# Mutational analysis of a nanobody designed against a SpoIIAA-like protein

Target, SpoIIAA-like protein from Roseivirga pacifica: MKTQKTIALVEGYVYANYHVEKDVLVVVAFGKRADYSIENHIVSIEAYQRVKKVCVELGLKKMLIVSEVLGRIFITELKAMKDHIMRIDPSVSKGIKVVLVDTNYGSYLDNLFVEQTVISKGVEFRVFHDEAKGREWIGL

Starting binder, a 114-residue nanobody (VHH): QVQLVESGGGLVQAGGSLRLSCAASGSGFSTSPVGWYRQAPGKQRELVAAISSRGYTNYADSVKGRFTLSRDNAKNTVYLQMNSLKPEDTAVYYCNVQAPGEYWGQGTQVTVSS

Here is the predicted structure of the unmutated complex.
Amino acid sequence: MKTQKTIALVEGYVYANYHVEKDVLVVVAFGKRADYSIENHIVSIEAYQRVKKVCVELGLKKMLIVSEVLGRIFITELKAMKDHIMRIDPSVSKGIKVVLVDTNYGSYLDNLFVEQTVISKGVEFRVFHDEAKGREWIGL
Amino acid sequence: QVQLVESGGGLVQAGGSLRLSCAASGSGFSTSPVGWYRQAPGKQRELVAAISSRGYTNYADSVKGRFTLSRDNAKNTVYLQMNSLKPEDTAVYYCNVQAPGEYWGQGTQVTVSS
Repeated sequence: MKTQKTIALVEGYVYANYHVEKDVLVVVAFGKRADYSIENHIVSIEAYQRVKKVCVELGLKKMLIVSEVLGRIFITELKAMKDHIMRIDPSVSKGIKVVLVDTNYGSYLDNLFVEQTVISKGVEFRVFHDEAKGREWIGL
Repeated sequence: QVQLVESGGGLVQAGGSLRLSCAASGSGFSTSPVGWYRQAPGKQRELVAAISSRGYTNYADSVKGRFTLSRDNAKNTVYLQMNSLKPEDTAVYYCNVQAPGEYWGQGTQVTVSS
């Protein structure tokens, strides 16, 4: 039996499809970020919290996010994302090992900016550019 | 290095169809999302459609149901089928690849007359 669903992370801009591979929830993000929209990044972060709850409901402890979202994250947006991440209750996230793979090198560097913030919340989290390396790290 | 070449633009009457192609040379195309953008005179460039490396598609509301984006990774090519064209679709259309770095084509003009 296969669990697969497409949801909006940011309606009109960014979407995710998720399915299960082995013991991992695999989430593929796609679409395009709205240029310079702090609100849309906050909405997306909160949508990923809902996806983490799906991961828990399925009895899974591992999540692989493969991001193919077009567009860059500007520095002021990254700072706002960091501040928002620091405010999130990490209790759901602490039970889940998370890998983010960003296939666009610029976006990969953007997401590295927040990696340490996520880790400082006690979340097991890594960011990769290479999907094969990310899959290896998560046990796929 | 990735080089992108758009083709398939032209003049068409309202209600007509065009098929745009974006052909890529170089490595990395098959692992990259591809976006089609358009820019009308006096307007900002806007995303029209995007397709992930796995074929997941996303469309601007103004073109949903009329435009279909597909890709052929063996040919390093993306196709935008544009049906039921309207004068409001008149613009220069650009394709964009963002892996490993950001690349844009030169653009192809689409003109839809009433």

The modelled site spanned a strand surface on the target (Tyr15, Asn17, Val28, Phe30), nearby loops (Gly31, Lys32, Glu68, Leu70, Gly71, Asn104) and helical residues (Tyr105, Glu131, Arg135). The nanobody's CDR2 lay against the strands and Glu68, CDR1 met Glu68 and Leu70, CDR3 reached from Leu70 to Tyr105, and framework residues touched Lys32.

All structures were predicted, and every statement about binding rests on computed assessments of their interfaces rather than on measurement. Residues are numbered sequentially along each chain, not by an antibody scheme. Each round mutated the current lead, initially the starting nanobody, and was compared with it.

## 1. Gly35→Lys + Ser52→Arg

Gly35→Lys + Ser52→Arg reduced predicted binding. Gly35 in CDR1 had grazed target Leu70, and Ser52 in CDR2 had rested against target Glu68. The variant could not be placed reliably, so its contacts were unknown. Long, charged side chains may have crowded positions held by small ones, but neither mutation could be blamed individually.

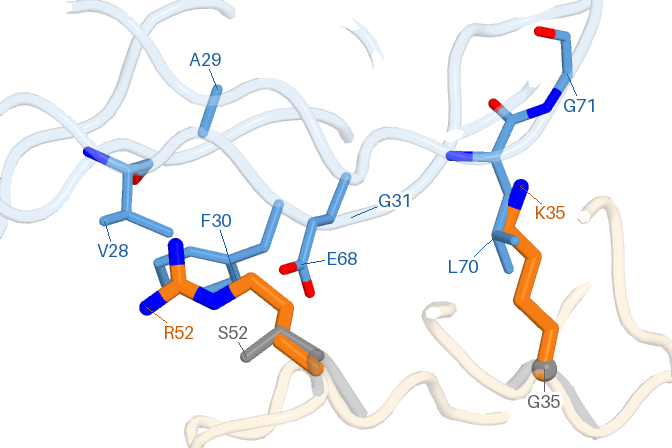
Gly35→Lys + Ser52→Arg laid onto the earlier pose near target Phe30, Glu68 and Leu70, with old side chains gray, new ones orange and target residues blue. Throughout, dashed lines are the polar contacts of just the one model drawn; some don't hold up in repeat predictions, and the text doesn't count them.

## 2. Arg54→Ile + Asn58→Lys

With Arg54→Ile + Asn58→Lys, the nanobody was less likely to bind, by the model. In CDR2, Arg54 had touched target Val28 and formed a salt bridge with Glu131, while Asn58 had lain against target Tyr15, Phe30 and Gly31. No dependable pose emerged. Isoleucine cannot form that salt bridge, and lysine brought charge to a largely aromatic patch; either could have mattered.

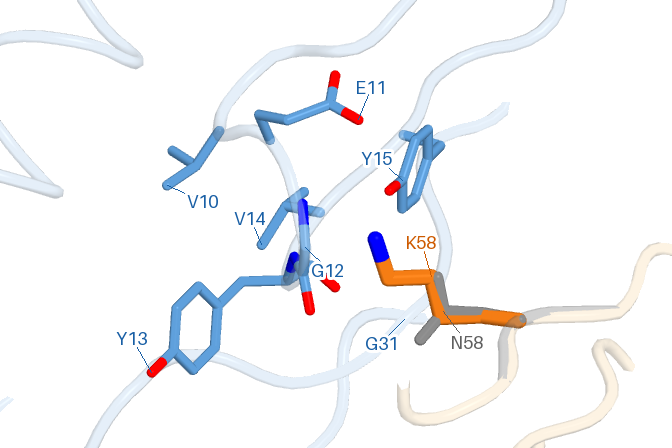
Asn58→Lys superimposed on the earlier pose, near target Tyr13, Tyr15 and Gly31.

## 3. Ser53→Arg

Ser53→Arg lowered predicted binding. This CDR2 serine had hydrogen-bonded to target Glu68 through both its backbone and its side chain. Although arginine complements glutamate in charge, the variant's placement was uncertain, suggesting that a short hydroxyl side chain suited the local geometry better.

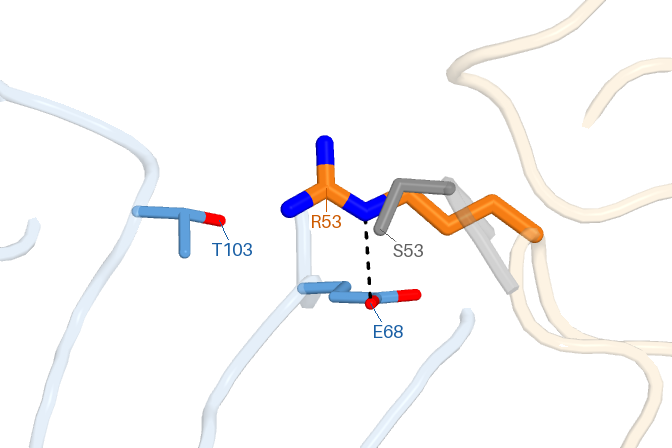
Ser53→Arg with target Glu68 and Thr103.

## 4. Ser53→Gly + Asn58→Arg

The Ser53→Gly + Asn58→Arg variant was less likely to bind, by the model, and lacked a trustworthy pose. Glycine removed the hydroxyl that had bonded to target Glu68, and arginine put a long cation where asparagine had met target Tyr15 and Phe30. The two effects could not be separated, and the starting nanobody remained the lead.

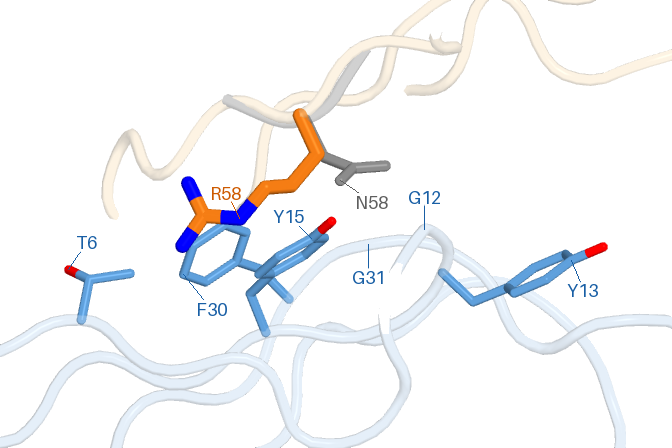
Asn58→Arg overlaid on the earlier pose, beside target Tyr13, Tyr15 and Phe30.

## 5. Tyr56→Leu

Tyr56→Leu improved predicted binding and was carried forward. In CDR2, the tyrosine had packed against target Asn17, Val28 and Phe30 and hydrogen-bonded to Asn17. Leucine gave up the bond but kept the packing. A compact hydrophobic side chain apparently fitted this mostly nonpolar strand surface well enough to outweigh the lost polar contact.

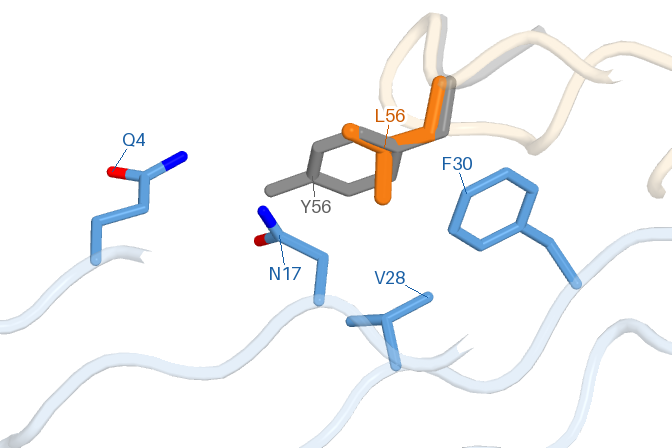
Tyr56→Leu with target Asn17, Val28 and Phe30.

## 6. Asn58→Phe + Pro100→Tyr

After Asn58→Phe + Pro100→Tyr, the nanobody was more likely to bind, by the model, and this variant became the current lead. Phe58 retained target Tyr15 and Gly31 and reached Gly12, Tyr13 and Lys32, although the Phe30 contact was absent from this structure.

In CDR3, Tyr100 packed against target Tyr105, and the backbone hydrogen bond to that residue passed from binder Pro100 to Ala99. Binder Gln98 lost its backbone bond to target Asn104. Both new rings met aromatic neighbours, a plausible source of the gain, but neither mutation was tested alone.

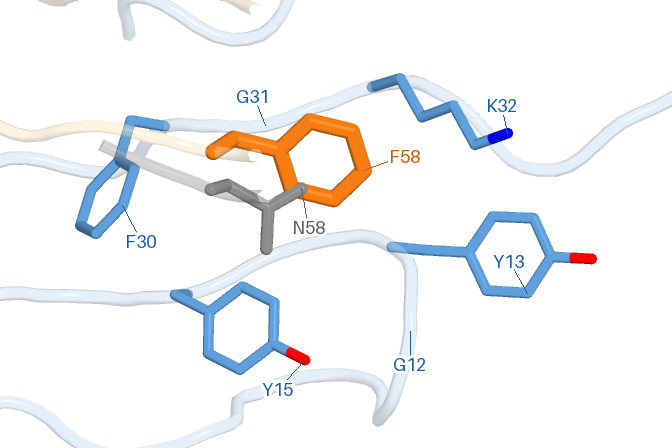
Asn58→Phe among target Gly12, Tyr13, Tyr15, Phe30, Gly31 and Lys32.

## 7. Leu56→Gly + Ala99→Leu

Predicted binding fell with Leu56→Gly + Ala99→Leu. Gly56 only skimmed target Asn17 and Phe30 and no longer reached Val28. Leu99 lost the backbone bond to target Tyr105 and merely brushed residues 103–105, while binder Ser52 shifted from target Glu68 to Phe30. Contacts thinned at both mutated positions, so either could have contributed.

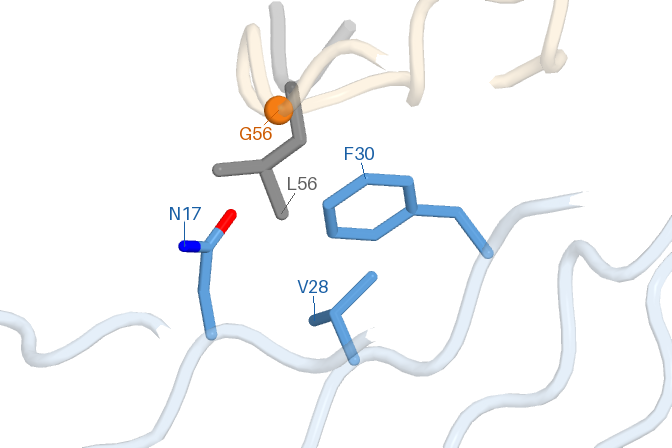
Leu56→Gly with target Asn17, Val28 and Phe30.

## 8. Ser53→Tyr + Tyr100→Trp

Ser53→Tyr + Tyr100→Trp sharply reduced predicted binding. Tyr53 kept the backbone hydrogen bond to target Glu68 but lost the side-chain bond. Trp100 still packed against target Tyr105 and also reached His129. Any benefit from the larger ring was not enough to offset the loss.

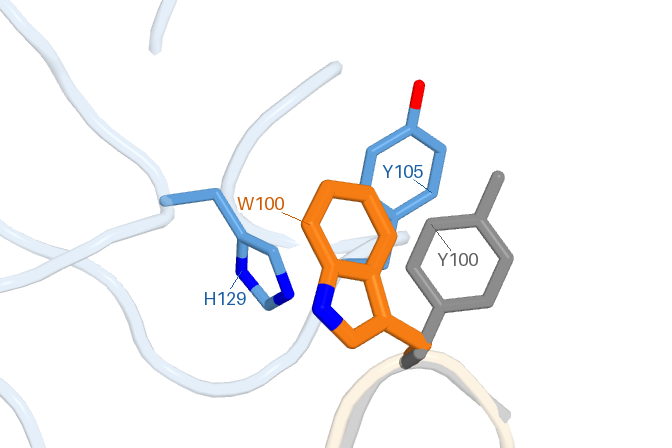
Tyr100→Trp with target Tyr105 and His129.

## 9. Ser53→Tyr

Ser53→Tyr alone made the nanobody far less likely to bind, by the model. Again only the backbone bond to target Glu68 survived, and binder Gln98 also lost its packing against target Leu70. This mutation was therefore enough to account for a drop like that in round 8, leaving the effect of Trp100 unresolved. Tyrosine's hydroxyl probably lay too far from the backbone to replace serine's.

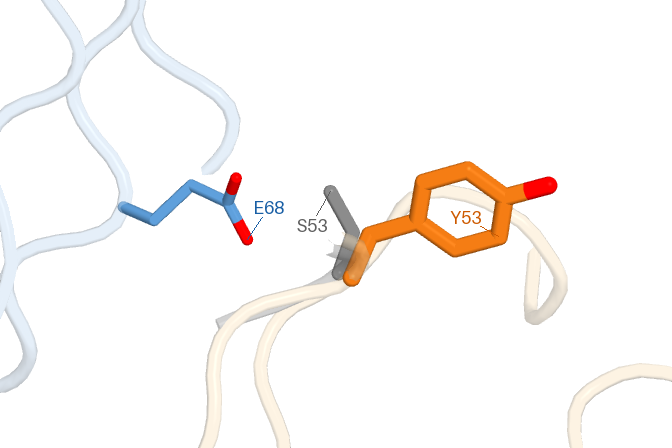
Ser53→Tyr beside target Glu68.

## 10. Leu56→Ile + Phe58→Met

Leu56→Ile + Phe58→Met caused a large drop in predicted binding. Leu56 had covered target Asn17, Val28 and Phe30, and Phe58 the patch around target Tyr13 and Tyr15; the variant had no well-defined pose. Both replacements were hydrophobic, which suggested that shape also mattered. Isoleucine branches closer to the backbone and methionine lacks a flat ring, but their contributions were not distinguished.

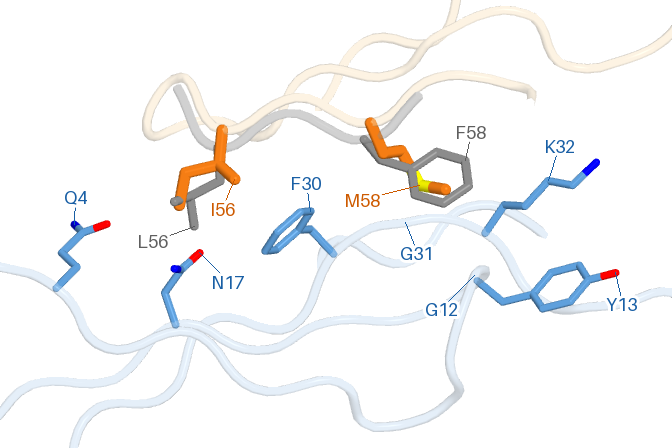
Leu56→Ile + Phe58→Met with target Tyr13, Asn17, Phe30 and Lys32.

## 11. Leu56→Asn

With Leu56→Asn, predicted binding was reduced. Asparagine kept contact with target Phe30 but not with Asn17 or Val28, and binder Phe58 lost touch with target Lys32. Because asparagine is close to leucine in size, the result pointed to a preference for nonpolar packing here.

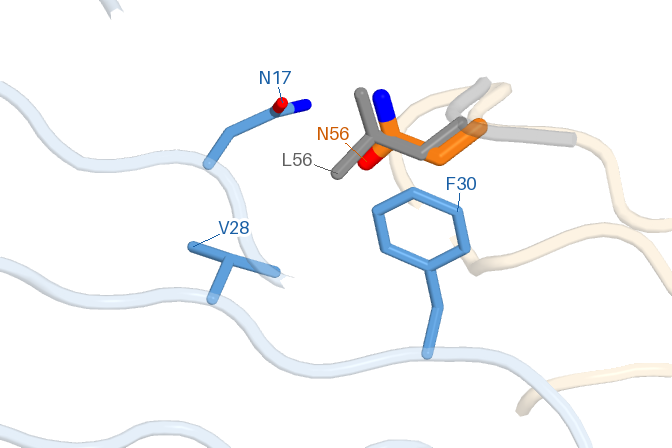
Leu56→Asn with target Asn17, Val28 and Phe30.

## 12. Gln98→Thr + Tyr100→Ser

Gln98→Thr + Tyr100→Ser left the nanobody much less likely to bind, by the model. In CDR3, Gln98 had packed against target Leu70 and hydrogen-bonded to Asn104, and Tyr100 had lain against target Tyr105. The variant could not be positioned with confidence. Shortening both side chains may have removed too much of this loop's contact.

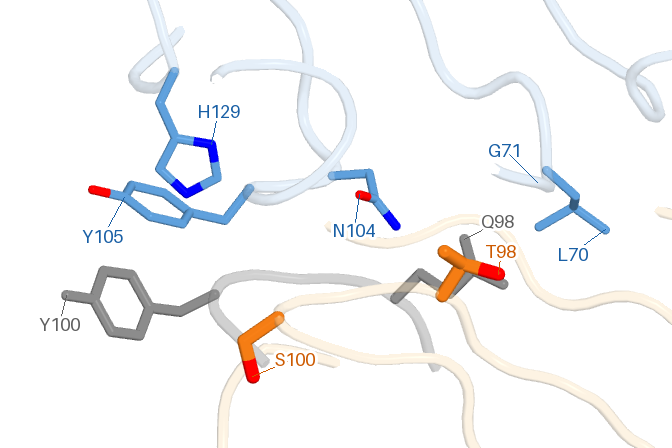
Gln98→Thr + Tyr100→Ser with target Leu70, Asn104 and Tyr105.

## 13. Gln98→Asn

Gln98→Asn weakened predicted binding. The shorter amide kept the contact with target Leu70 and the hydrogen bond to Asn104, adding packing and a backbone bond to the latter. However, binder Ala99 and Tyr100 lost their interactions with target Tyr105, and binder Ser52 left target Glu68. Glutamine's extra length may have let it reach Asn104 without displacing the rest of the loop.

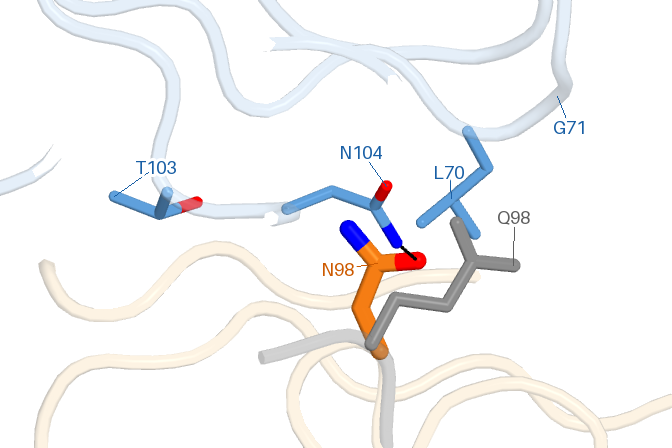
Gln98→Asn with target Leu70, Gly71, Thr103 and Asn104.

## 14. Ser52→Trp + Ser53→Phe

Predicted binding dropped steeply with Ser52→Trp + Ser53→Phe. Both serines had contacted target Glu68, and no credible pose was found for the variant. Two bulky rings probably crowded the glutamate, and phenylalanine could not supply the side-chain hydrogen bond made by Ser53.

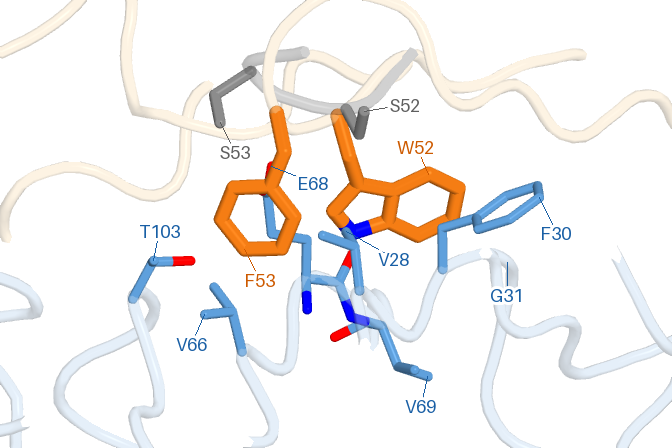
Ser52→Trp + Ser53→Phe laid onto the earlier pose, near target Phe30, Val66 and Glu68.

## 15. Ser53→Gly + Arg54→Lys

The Ser53→Gly + Arg54→Lys variant was far less likely to bind, by the model, and its placement was unreliable. In the current lead, Arg54 formed salt bridges with both target Glu68 and Glu131. Lysine preserved the charge but not arginine's broad guanidinium group, while glycine removed the hydroxyl bonded to target Glu68. Keeping the charge was not sufficient in this pairing, though lysine was not tested alone.

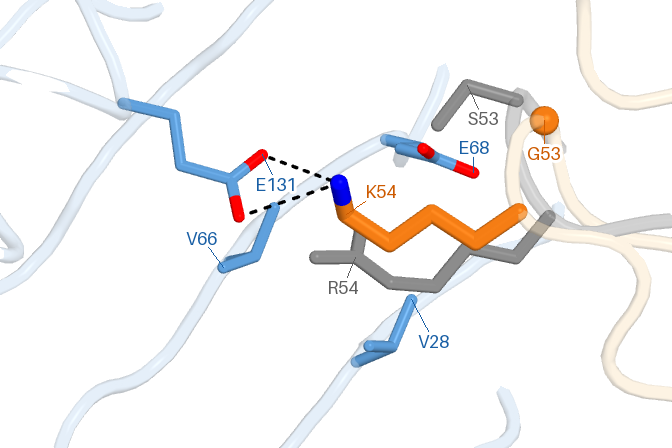
Ser53→Gly + Arg54→Lys with target Val28, Glu68 and Glu131.

## 16. Thr57→Val + Ala99→Ser

Thr57→Val + Ala99→Ser improved predicted binding, and both mutations entered the current lead. Val57 in CDR2 only grazed target Phe30, as threonine had, and Ser99 in CDR3 kept the backbone hydrogen bond to target Tyr105. These unchanged contacts did not explain the gain, which could not be assigned to either mutation.

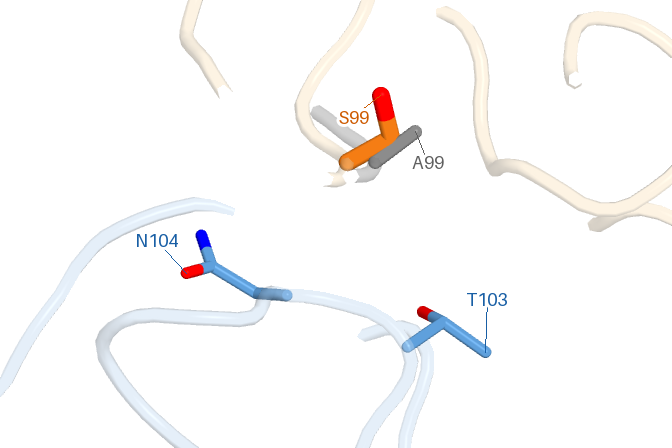
Ala99→Ser near target Thr103 and Asn104.

## 17. Ser32→Thr

Ser32→Thr left predicted binding essentially unchanged and was not retained. Both residues made only marginal contact with target Glu68, so an added methyl group at this peripheral CDR1 position probably had little to act on.

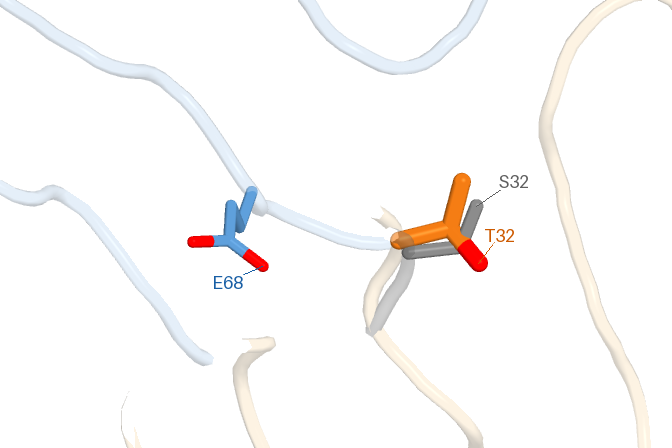
Ser32→Thr near target Glu68.

## 18. Arg54→Asp

Arg54→Asp greatly reduced predicted binding. Arginine had packed against target Val28 and bridged Glu68 and Glu131, despite the nearby positive charge of target Arg135. No reliable pose remained. Aspartate presumably faced repulsion from both glutamates, outweighing any attraction to Arg135.

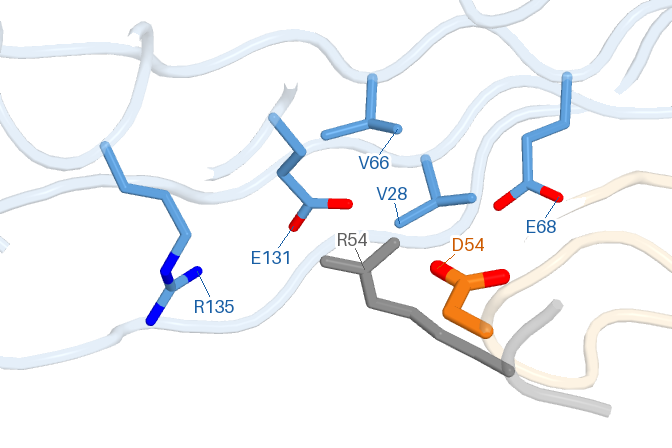
Arg54→Asp superimposed on the earlier pose, with target Val28, Glu68, Glu131 and Arg135.

## Final design and target preferences

The best design was the round 16 variant, carrying Tyr56→Leu + Thr57→Val + Asn58→Phe + Ala99→Ser + Pro100→Tyr. It was far more likely to bind than the starting nanobody, by the model, although confidence in its interface was only moderate.

Final sequence: QVQLVESGGGLVQAGGSLRLSCAASGSGFSTSPVGWYRQAPGKQRELVAAISSRGLVFYADSVKGRFTLSRDNAKNTVYLQMNSLKPEDTAVYYCNVQSYGEYWGQGTQVTVSS

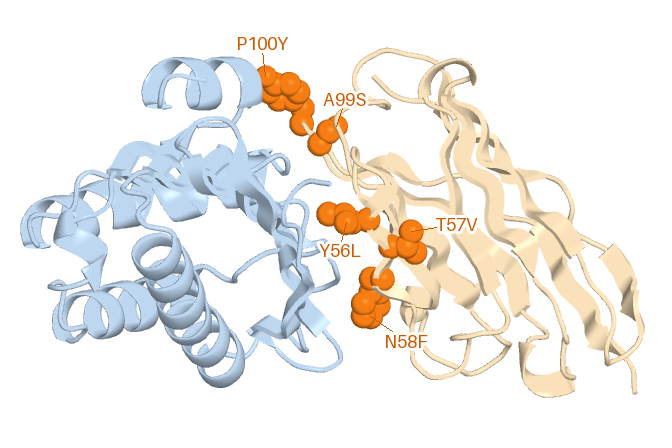
The whole final complex, with the target pale blue, the binder pale orange and side chains that differ from the start shown as orange spheres.

The predictions favored a CDR2 with a polar segment followed by a hydrophobic one. The polar segment used Ser53 to hydrogen-bond with target Glu68 and Arg54 to bridge target Glu68 and Glu131, with a small Ser52 alongside. On the target's strands, leucine was preferred at binder position 56, against Asn17, Val28 and Phe30. Phe58 covered the neighbouring aromatic patch, although its benefit was seen only together with Tyr100.

In CDR3, the predictions favored glutamine at 98, reaching target Leu70, Gly71 and Asn104. The best design paired it with a small residue at 99, whose backbone bonded to target Tyr105, and an aromatic residue at 100 against target Tyr105 and His129.

The predictions argued against bulk at binder position 53, negative charge at 54, a small polar side chain at 56 and a shorter amide at 98. Large residues at 52 and positive charges at 58 also fared poorly, but only in combination with other mutations.